The target is a bacterial nucleotidyltransferase domain-containing protein.

Target sequence: MGWPQLNHARMPVVLKEIPPLPPGWLKVSEHRERWECLRREAQEEARRLARILVDEYGALRVWLIGSTAGVWIFHEYSDVDIVVEGLDDRTFTRAWTRVPDLSRFRIDLRPRDELSDERWARLIPRPVLLAERP

Starting minibinder sequence: SQIDYLVKYMAEQPDQEEAAEYIAAALSYGRSQLSEEDSLEFVRQLAREAKASGSQNAIDILRRGAKLHGYTEEDIEDFFAQ

Predicted structure:
């Protein structure tokens, strides 16, 4: 078996396990600066995508959540988690299909109403507003 | 298994702060490798095995690592309730 590649083929889920951590991660401190730099790049990219979502798709508000928002570790395998308010289902589907292709980062785009108000209120880090329709 | 490895690691580490950072990195990596639902189950399994190990050190490190990763106190209590 060669190096495992991420692909979109389905994998059987037998156990809730992860692969061994990438080599060298044992000393997290040695990666902190690199990972912080990556997070800042991802944040800049997220702001760019948020403006597109507002300007071209009509989103009401666009939020950044998860590791890109800045409390926990953001690494080479992390998704950029973006939450969008104010798109109807058809428009959201179009955005979901197209907007991630505009970025070198893996974009996880979700509609705001997928998250309950209770869950939203408890998110840590707190959601960061990226863009809002005037 | 990776769960067995991480529990042993947590039980044996004297520097809880450094160990918690590694665990936070492991949880972050797991979130990138699994669906959201499966990643929550992975953490629940890790909590169960930490409790089963009898090591308070492992439990303390896992709780701190989960908090550093970004889980709320309520989430963490839920992970250990199973």
């Amino acid at each position: 078996m060669g190096w495992p590649q991420l692909n979109h083929a389905r994998m059987p889920v037998v156990l809730k396990e992860i692969p061994p951590l990438p080599p060298g991660w044992l000393k997290v401190s040695e990666h902190r600066e690199r990972w912080e730099c990556l997070r800042r790049e991802a944040q800049e990219e997220a702001r760019r995508l948020a403006r597109i979502l507002v300007d071209e798709y009509g989103a009401l508000r666009v939020w950044l959540i998860g590791s890109t928002a800045g409390v926990w570790i953001f690494h080479e395998y992390s998704d950029v988690d973006i939450v969008v308010e104010g798109l109807d289902d058809r428009t959201f589907t179009r955005a979901w299909t197209r907007v991630p292709d505009l970025s070198r980062f893996r974009i996880d785009l979700r509609p705001r109403d997928e998250l309950s108000d209770e869950r939203w209120a408890r998110l840590i880090p707190r959601p960061v507003l990226l863009a809002e329709r005037p | 298994s990776q769960i067995d490895y991480l529990v042993k690691y947590m039980a044996e580490q004297p520097d809880q702060e450094e160990a918690a950072e590694y665990i936070a990195a492991a949880l972050s990596y797991g979130r990138s490798q699994l669906s959201e639902e499966d990643s929550l189950e992975f953490v629940r399994q890790l909590a169960r095995e930490a409790k089963a190990s009898g090591s308070q050190n492992a439990i303390d490190i896992l709780r701190r690592g989960a908090k550093l990763h970004g889980y709320t106190e309520e989430d963490i209590e839920d992970f250990f309730a199973q």

All structures and outcomes here come from a structure prediction model, and nothing has been measured in the lab.

Trial 1 makes G30Y and R31Y in the binder's helix 2 and A52E in helix 3, and is predicted to boost binding. G30 only grazes target I18, whereas Y30 lies against target I18, P19 and L21 and hydrogen bonds to the backbone of the latter two. The pose shifts, bringing binder Y5 and Y9 onto target L26 and taking binder Y29 and Q33 off target P19. Positions 31 and 52 have no consistent target contact before or after, so the tyrosine filling this nonpolar patch is the likeliest cause, though it is not tested alone. All three substitutions enter the baseline, the best design so far.

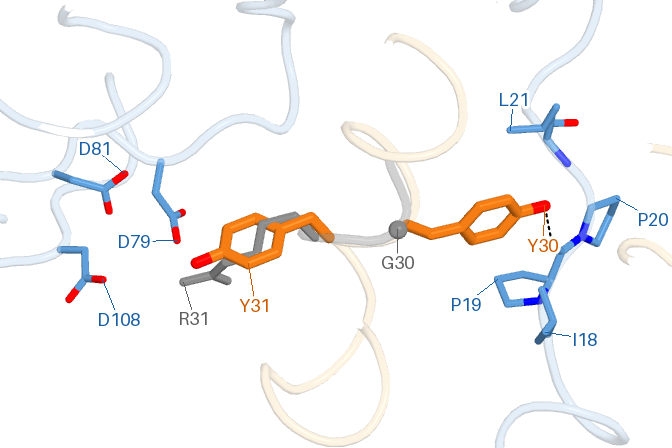
G30Y and R31Y near target I18, P19, P20 and L21, with old side chains in gray, new ones in orange and target residues in blue. Here and below, any dashes link polar atoms that lie close in one sampled model; the text counts only contacts that most of the models share.

Trial 2 makes Y30E in helix 2, and predicted affinity falls sharply. The model can no longer place the binder reliably. Glutamate gives up the ring that covers target I18, P19 and L21 and offers them a charge, which probably suits that nonpolar surface poorly. Y30 stays.

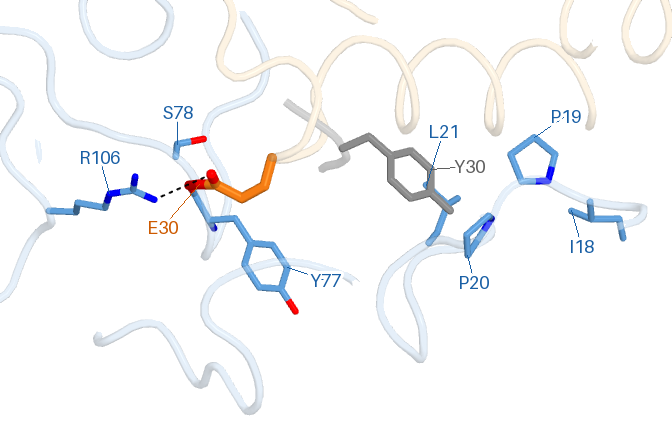
Y30E beside target I18, P19, P20 and L21.

In trial 3, F42L in helix 3 leaves predicted affinity about the same. F42 rests on target I18, while L42 rests on target L15, and binder S28 loses its packing against target I73. One hydrophobic contact seems able to stand in for another here. The baseline keeps F42.

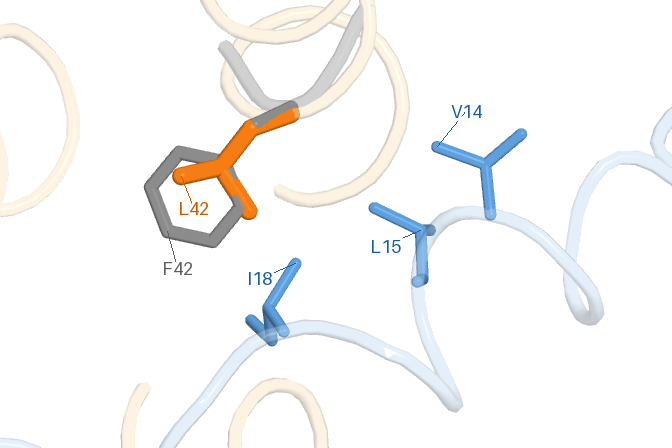
F42L with target V14, L15 and I18.

Trial 4 combines Y29R in helix 2, D38E in helix 3 and L68F in helix 4. The variant is expected to be a much weaker binder. In the baseline, Y29 nestles among target L21, P22, W25 and Y77, D38 touches target V14, and L68 touches target W72. The variant has no dependable pose to compare. Putting a charged arginine into the ring-rich site of Y29 is the most suspect change, but the other two may contribute. None is kept.

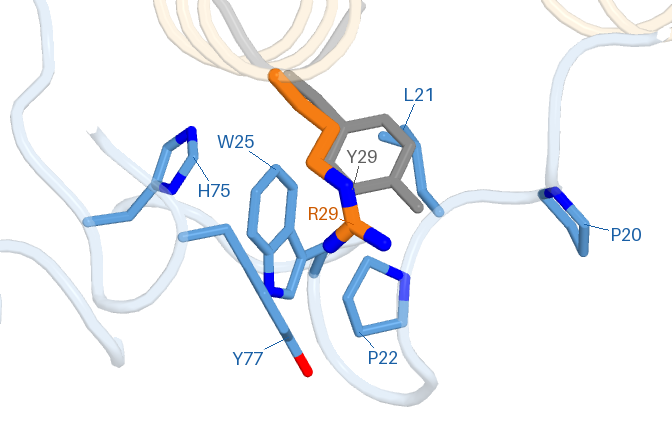
Y29R among target L21, P22, W25, H75 and Y77.

Trial 5, with Q33K in helix 2 and D38F in helix 3, is predicted to diminish binding. Q33 only brushes target Y77 and D38 lies against target V14, and the variant's placement is uncertain. These modest contacts do not explain the result, although the pair does make this part of the binder more positive. Both are dropped.

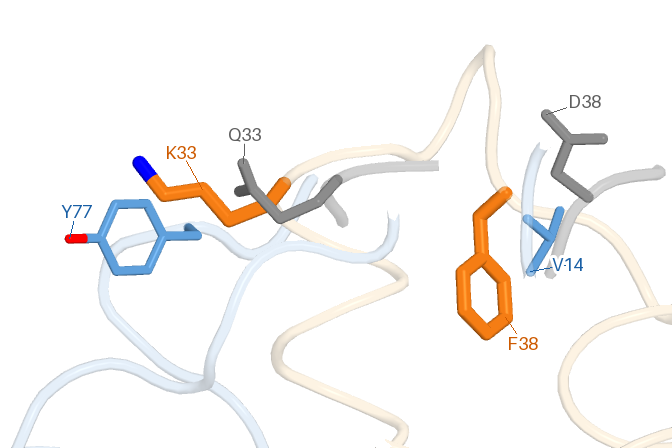
D38F and Q33K near target V14 and Y77, with the variant laid onto the earlier design's pose.

Trial 6 brings Y22F and Y29K in helix 2 together with E74K in helix 5, and predicted affinity falls steeply. No reliable pose remains. Y22F removes only a hydroxyl from a ring resting on target L26 and V28. Y29K again puts a charge where a ring meets target W25 and Y77, and E74K reverses the charge that forms a salt bridge with target R122. Either of those two could account for the loss, and the baseline is unchanged.

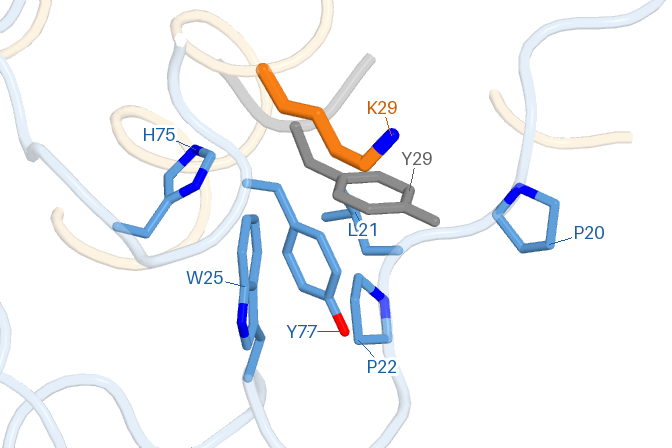
Y29K among target L21, P22, W25, H75 and Y77.

Trial 7 makes Y31R in helix 2, restoring the starting residue, and Y71F in the loop after helix 4. This design is expected to be a weaker binder. Neither tyrosine has a lasting target contact, while R31 skims target G66 and W72, F71 meets target W72 and I124, and binder D38 gains target L15. The added contacts leave the decline unexplained. The pair is not adopted.

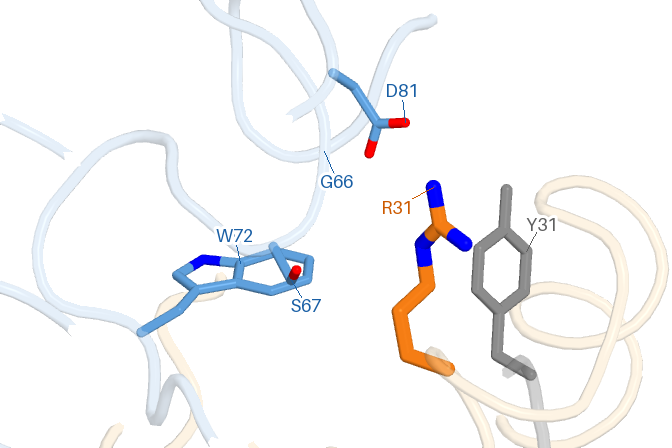
Y31R near target G66, S67, W72 and D81.

In trial 8, Y22N in helix 2 and A66M in helix 4 are predicted to boost binding greatly. Y22 simply leans on target L26 and V28. N22 still touches L26 and also hydrogen bonds to the backbone of both, and binder E21 now meets target V28. A short amide that can donate and accept hydrogen bonds is a natural partner for exposed backbone. Position 66 stays off the interface, so N22 is the probable source of the gain, though the two are not separated. Both join the baseline.

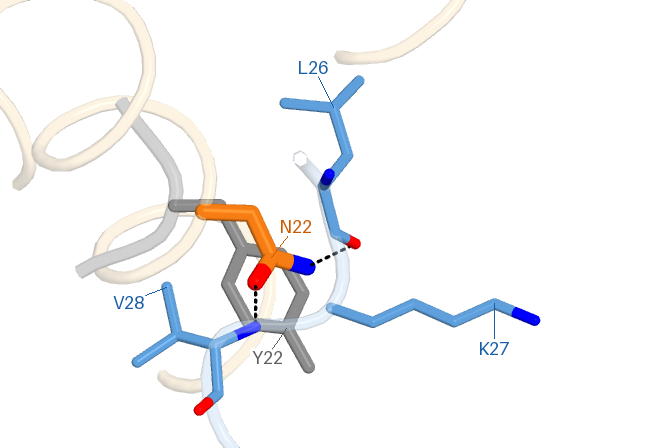
Y22N alongside target L26, K27 and V28.

Trial 9 applies Y31R and Y71F to this new baseline, and predicted affinity rises. R31 now lies against target W72, where Y31 has no regular partner, and binder E36 gains a salt bridge with target R119. Position 71 has no stable target contact with either ring. Arginine's long chain and flat, charged tip suit a tryptophan face. The contrast with trial 7 suggests that the pair's value depends on the rest of the design, perhaps on how N22 seats helix 2. Both are carried forward.

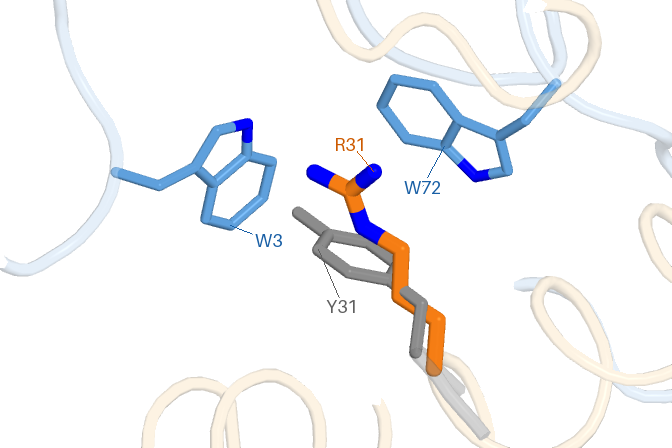
Y31R with target W3 and W72.

Trial 10, Q2Y in helix 1, has little effect on predicted binding. Q2 touches target I18 and P20, whereas Y2 touches target P20 and L21 and hydrogen bonds to the L21 backbone. Meanwhile binder Y5 comes off target L26 and binder F42 off target L15, so gains and losses may cancel. Q2 remains.

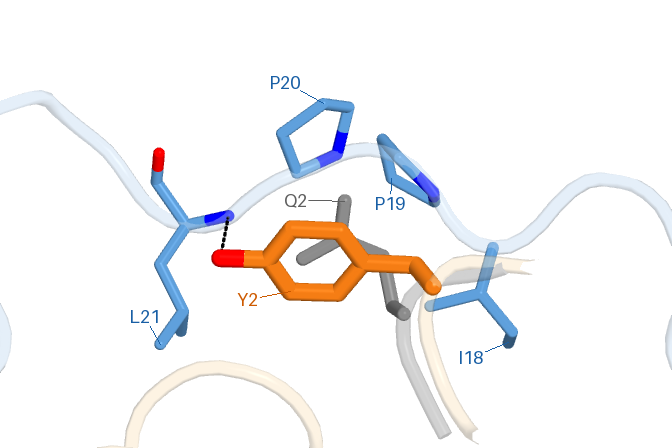
Q2Y beside target I18, P19, P20 and L21.

Trial 11 pairs N22M in helix 2 with D75W in helix 5 and is predicted to diminish binding. M22 rests on target L26 and V28, but its side chain cannot replace asparagine's hydrogen bonds to the target backbone from L26 to V28. W75 loses both the packing and the backbone hydrogen bond that D75 makes with target W3. The result fits a preference for a polar group at position 22, though either substitution could be responsible. Neither is retained.

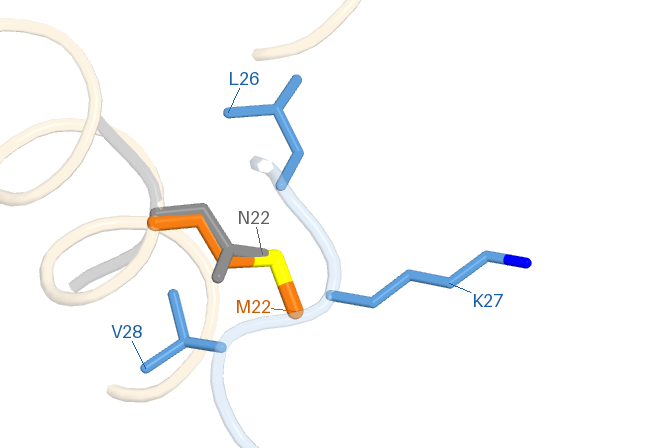
N22M alongside target L26, K27 and V28.

With S28M and R31M in helix 2, trial 12 is expected to give a far weaker binder. S28 hydrogen bonds to target H75 and to the backbone of target I73, while M28 keeps only the packing on I73. M31 loses arginine's contact with target W72. The pose shifts, and binder A24 meets that tryptophan as binder H69 leaves it. Methionine probably lacks the small size and hydroxyl that suit position 28, but the loss of R31 may matter too. The baseline stands.

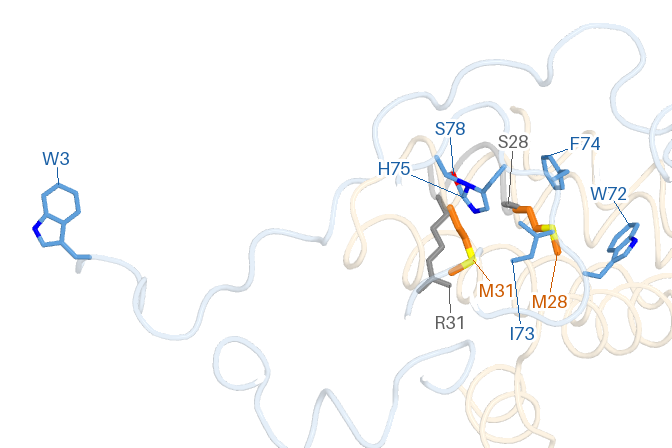
S28M and R31M near target W3, W72, I73 and H75.

Trial 13 makes Q33L in helix 2, F71H in the loop and D75N in helix 5, and predicted affinity holds about level. L33 reaches target P19, where Q33 only grazes target Y77. Position 71 still has no persistent partner, and N75 lets go of target W3. In the shifted pose, binder Y30 loses target P19, binder F42 loses target L15, and binder Q45 loses its hydrogen bond to the target V13 backbone. Unless the leucine compensates, the D75 contact looks dispensable, which points toward N22M as the cause in trial 11. None is carried forward.

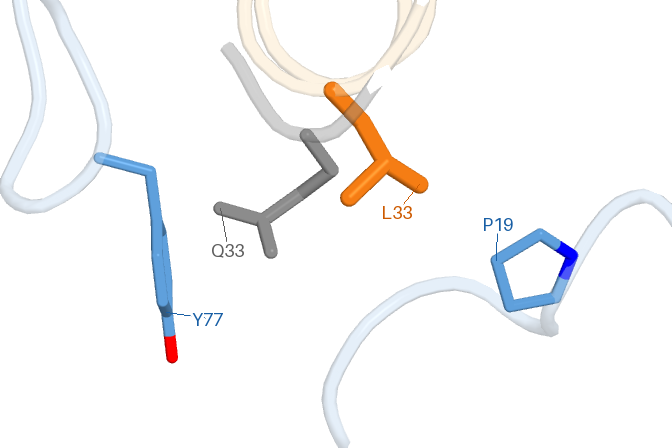
Q33L with target P19 and Y77.

In trial 14, A26L and Y30Q in helix 2 and F71M in the loop are predicted to diminish binding severely. The model finds no trustworthy pose. A26 sits against target L21, where leucine may be too bulky, and glutamine lacks the ring that Y30 spreads over target I18, P19 and L21. F71 has no regular contact to lose. The result echoes Y30E, although this trial cannot assign the loss to one position. All three are discarded.

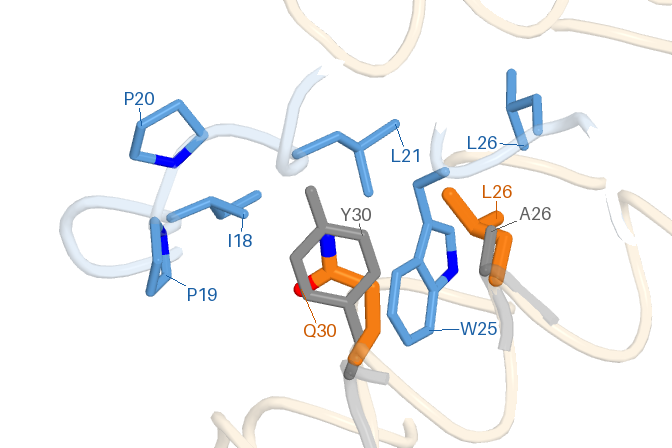
Y30Q and A26L near target I18, P19, L21, W25 and L26.

Trial 15 makes D78Y in helix 5, and the design is expected to be a stronger binder. D78 has no sustained target contact, while Y78 rests on target L6, a better partner for a ring than for a carboxylate. Binder R31 and E36 also reach target W3 and P4, as binder E41 and Q45 leave target V13. The gain plausibly comes from a better grip on the target's N-terminal loop. Y78 enters the baseline.

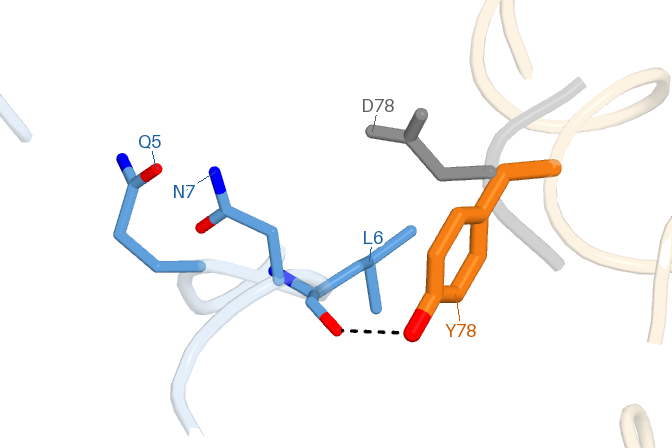
D78Y next to target Q5, L6 and N7.

Trial 16 combines R31A in helix 2, E36G in helix 3 and L68I in helix 4, and predicted affinity falls a long way. A31 loses the contacts with target W3 and W72, and G36 loses both target P4 and the salt bridge to target R119. Position 68 merely trades a light touch on target V71 for one on W72. Binder S28 also loses its hydrogen bond to the target I73 backbone, and binder H69 leaves target W72. Removing the two long side chains likely does most of the damage, and glycine may also loosen helix 3. None is kept.

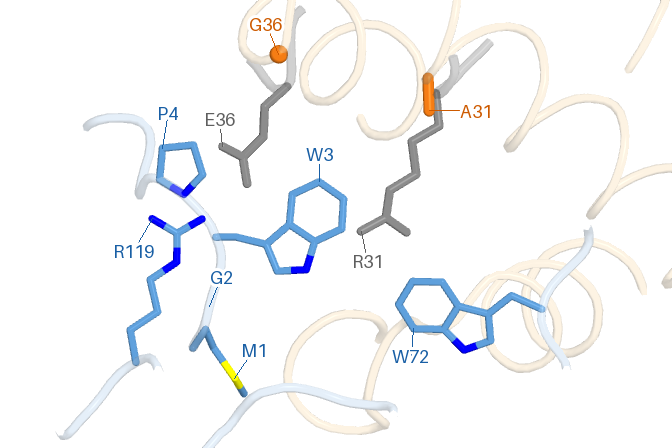
R31A and E36G near target W3, P4, W72 and R119.

The best design overall comes from trial 15 and differs from the start by Y22N, G30Y, A52E, A66M, Y71F and D78Y. It has a confidently modelled interface and is expected to be a far stronger binder than the starting design.

Final sequence: SQIDYLVKYMAEQPDQEEAAENIAAALSYYRSQLSEEDSLEFVRQLAREAKESGSQNAIDILRRGMKLHGFTEEDIEYFFAQ

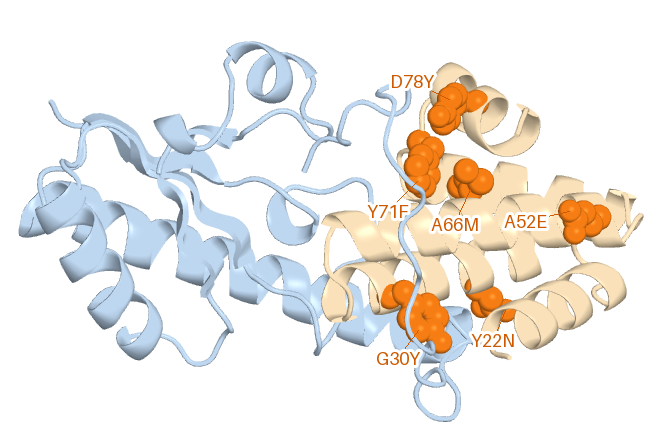
The final complex, with the target in pale blue, the binder in pale orange and the side chains that differ from the start as orange spheres.

Against this target, the predictions favor an interface built around binder helix 2. They favor tyrosine at position 30, covering target I18, P19 and L21 and bonding to the backbone there, and tyrosine at 29, among target L21, P22, W25 and Y77. Next to these rings they favor small side chains: asparagine at 22 for the backbone of target L26 and V28, alanine at 26 against target L21, and serine at 28 for target I73 and H75. In the later designs they also favor arginine at 31 against target W3 and W72, glutamate at 36 opposite target R119, and tyrosine at 78 on target L6. Only positions 30 and 78 among these are tested by single substitutions, so the rest are inferred from combinations. Binder positions 2 and 42 tolerate the alternatives tried. The predictions argue against charged residues at 29 or 30, giving up the ring at 30, replacing the hydrogen-bonding side chains at 22 and 28 with methionine, and trimming away the side chains at 31 and 36.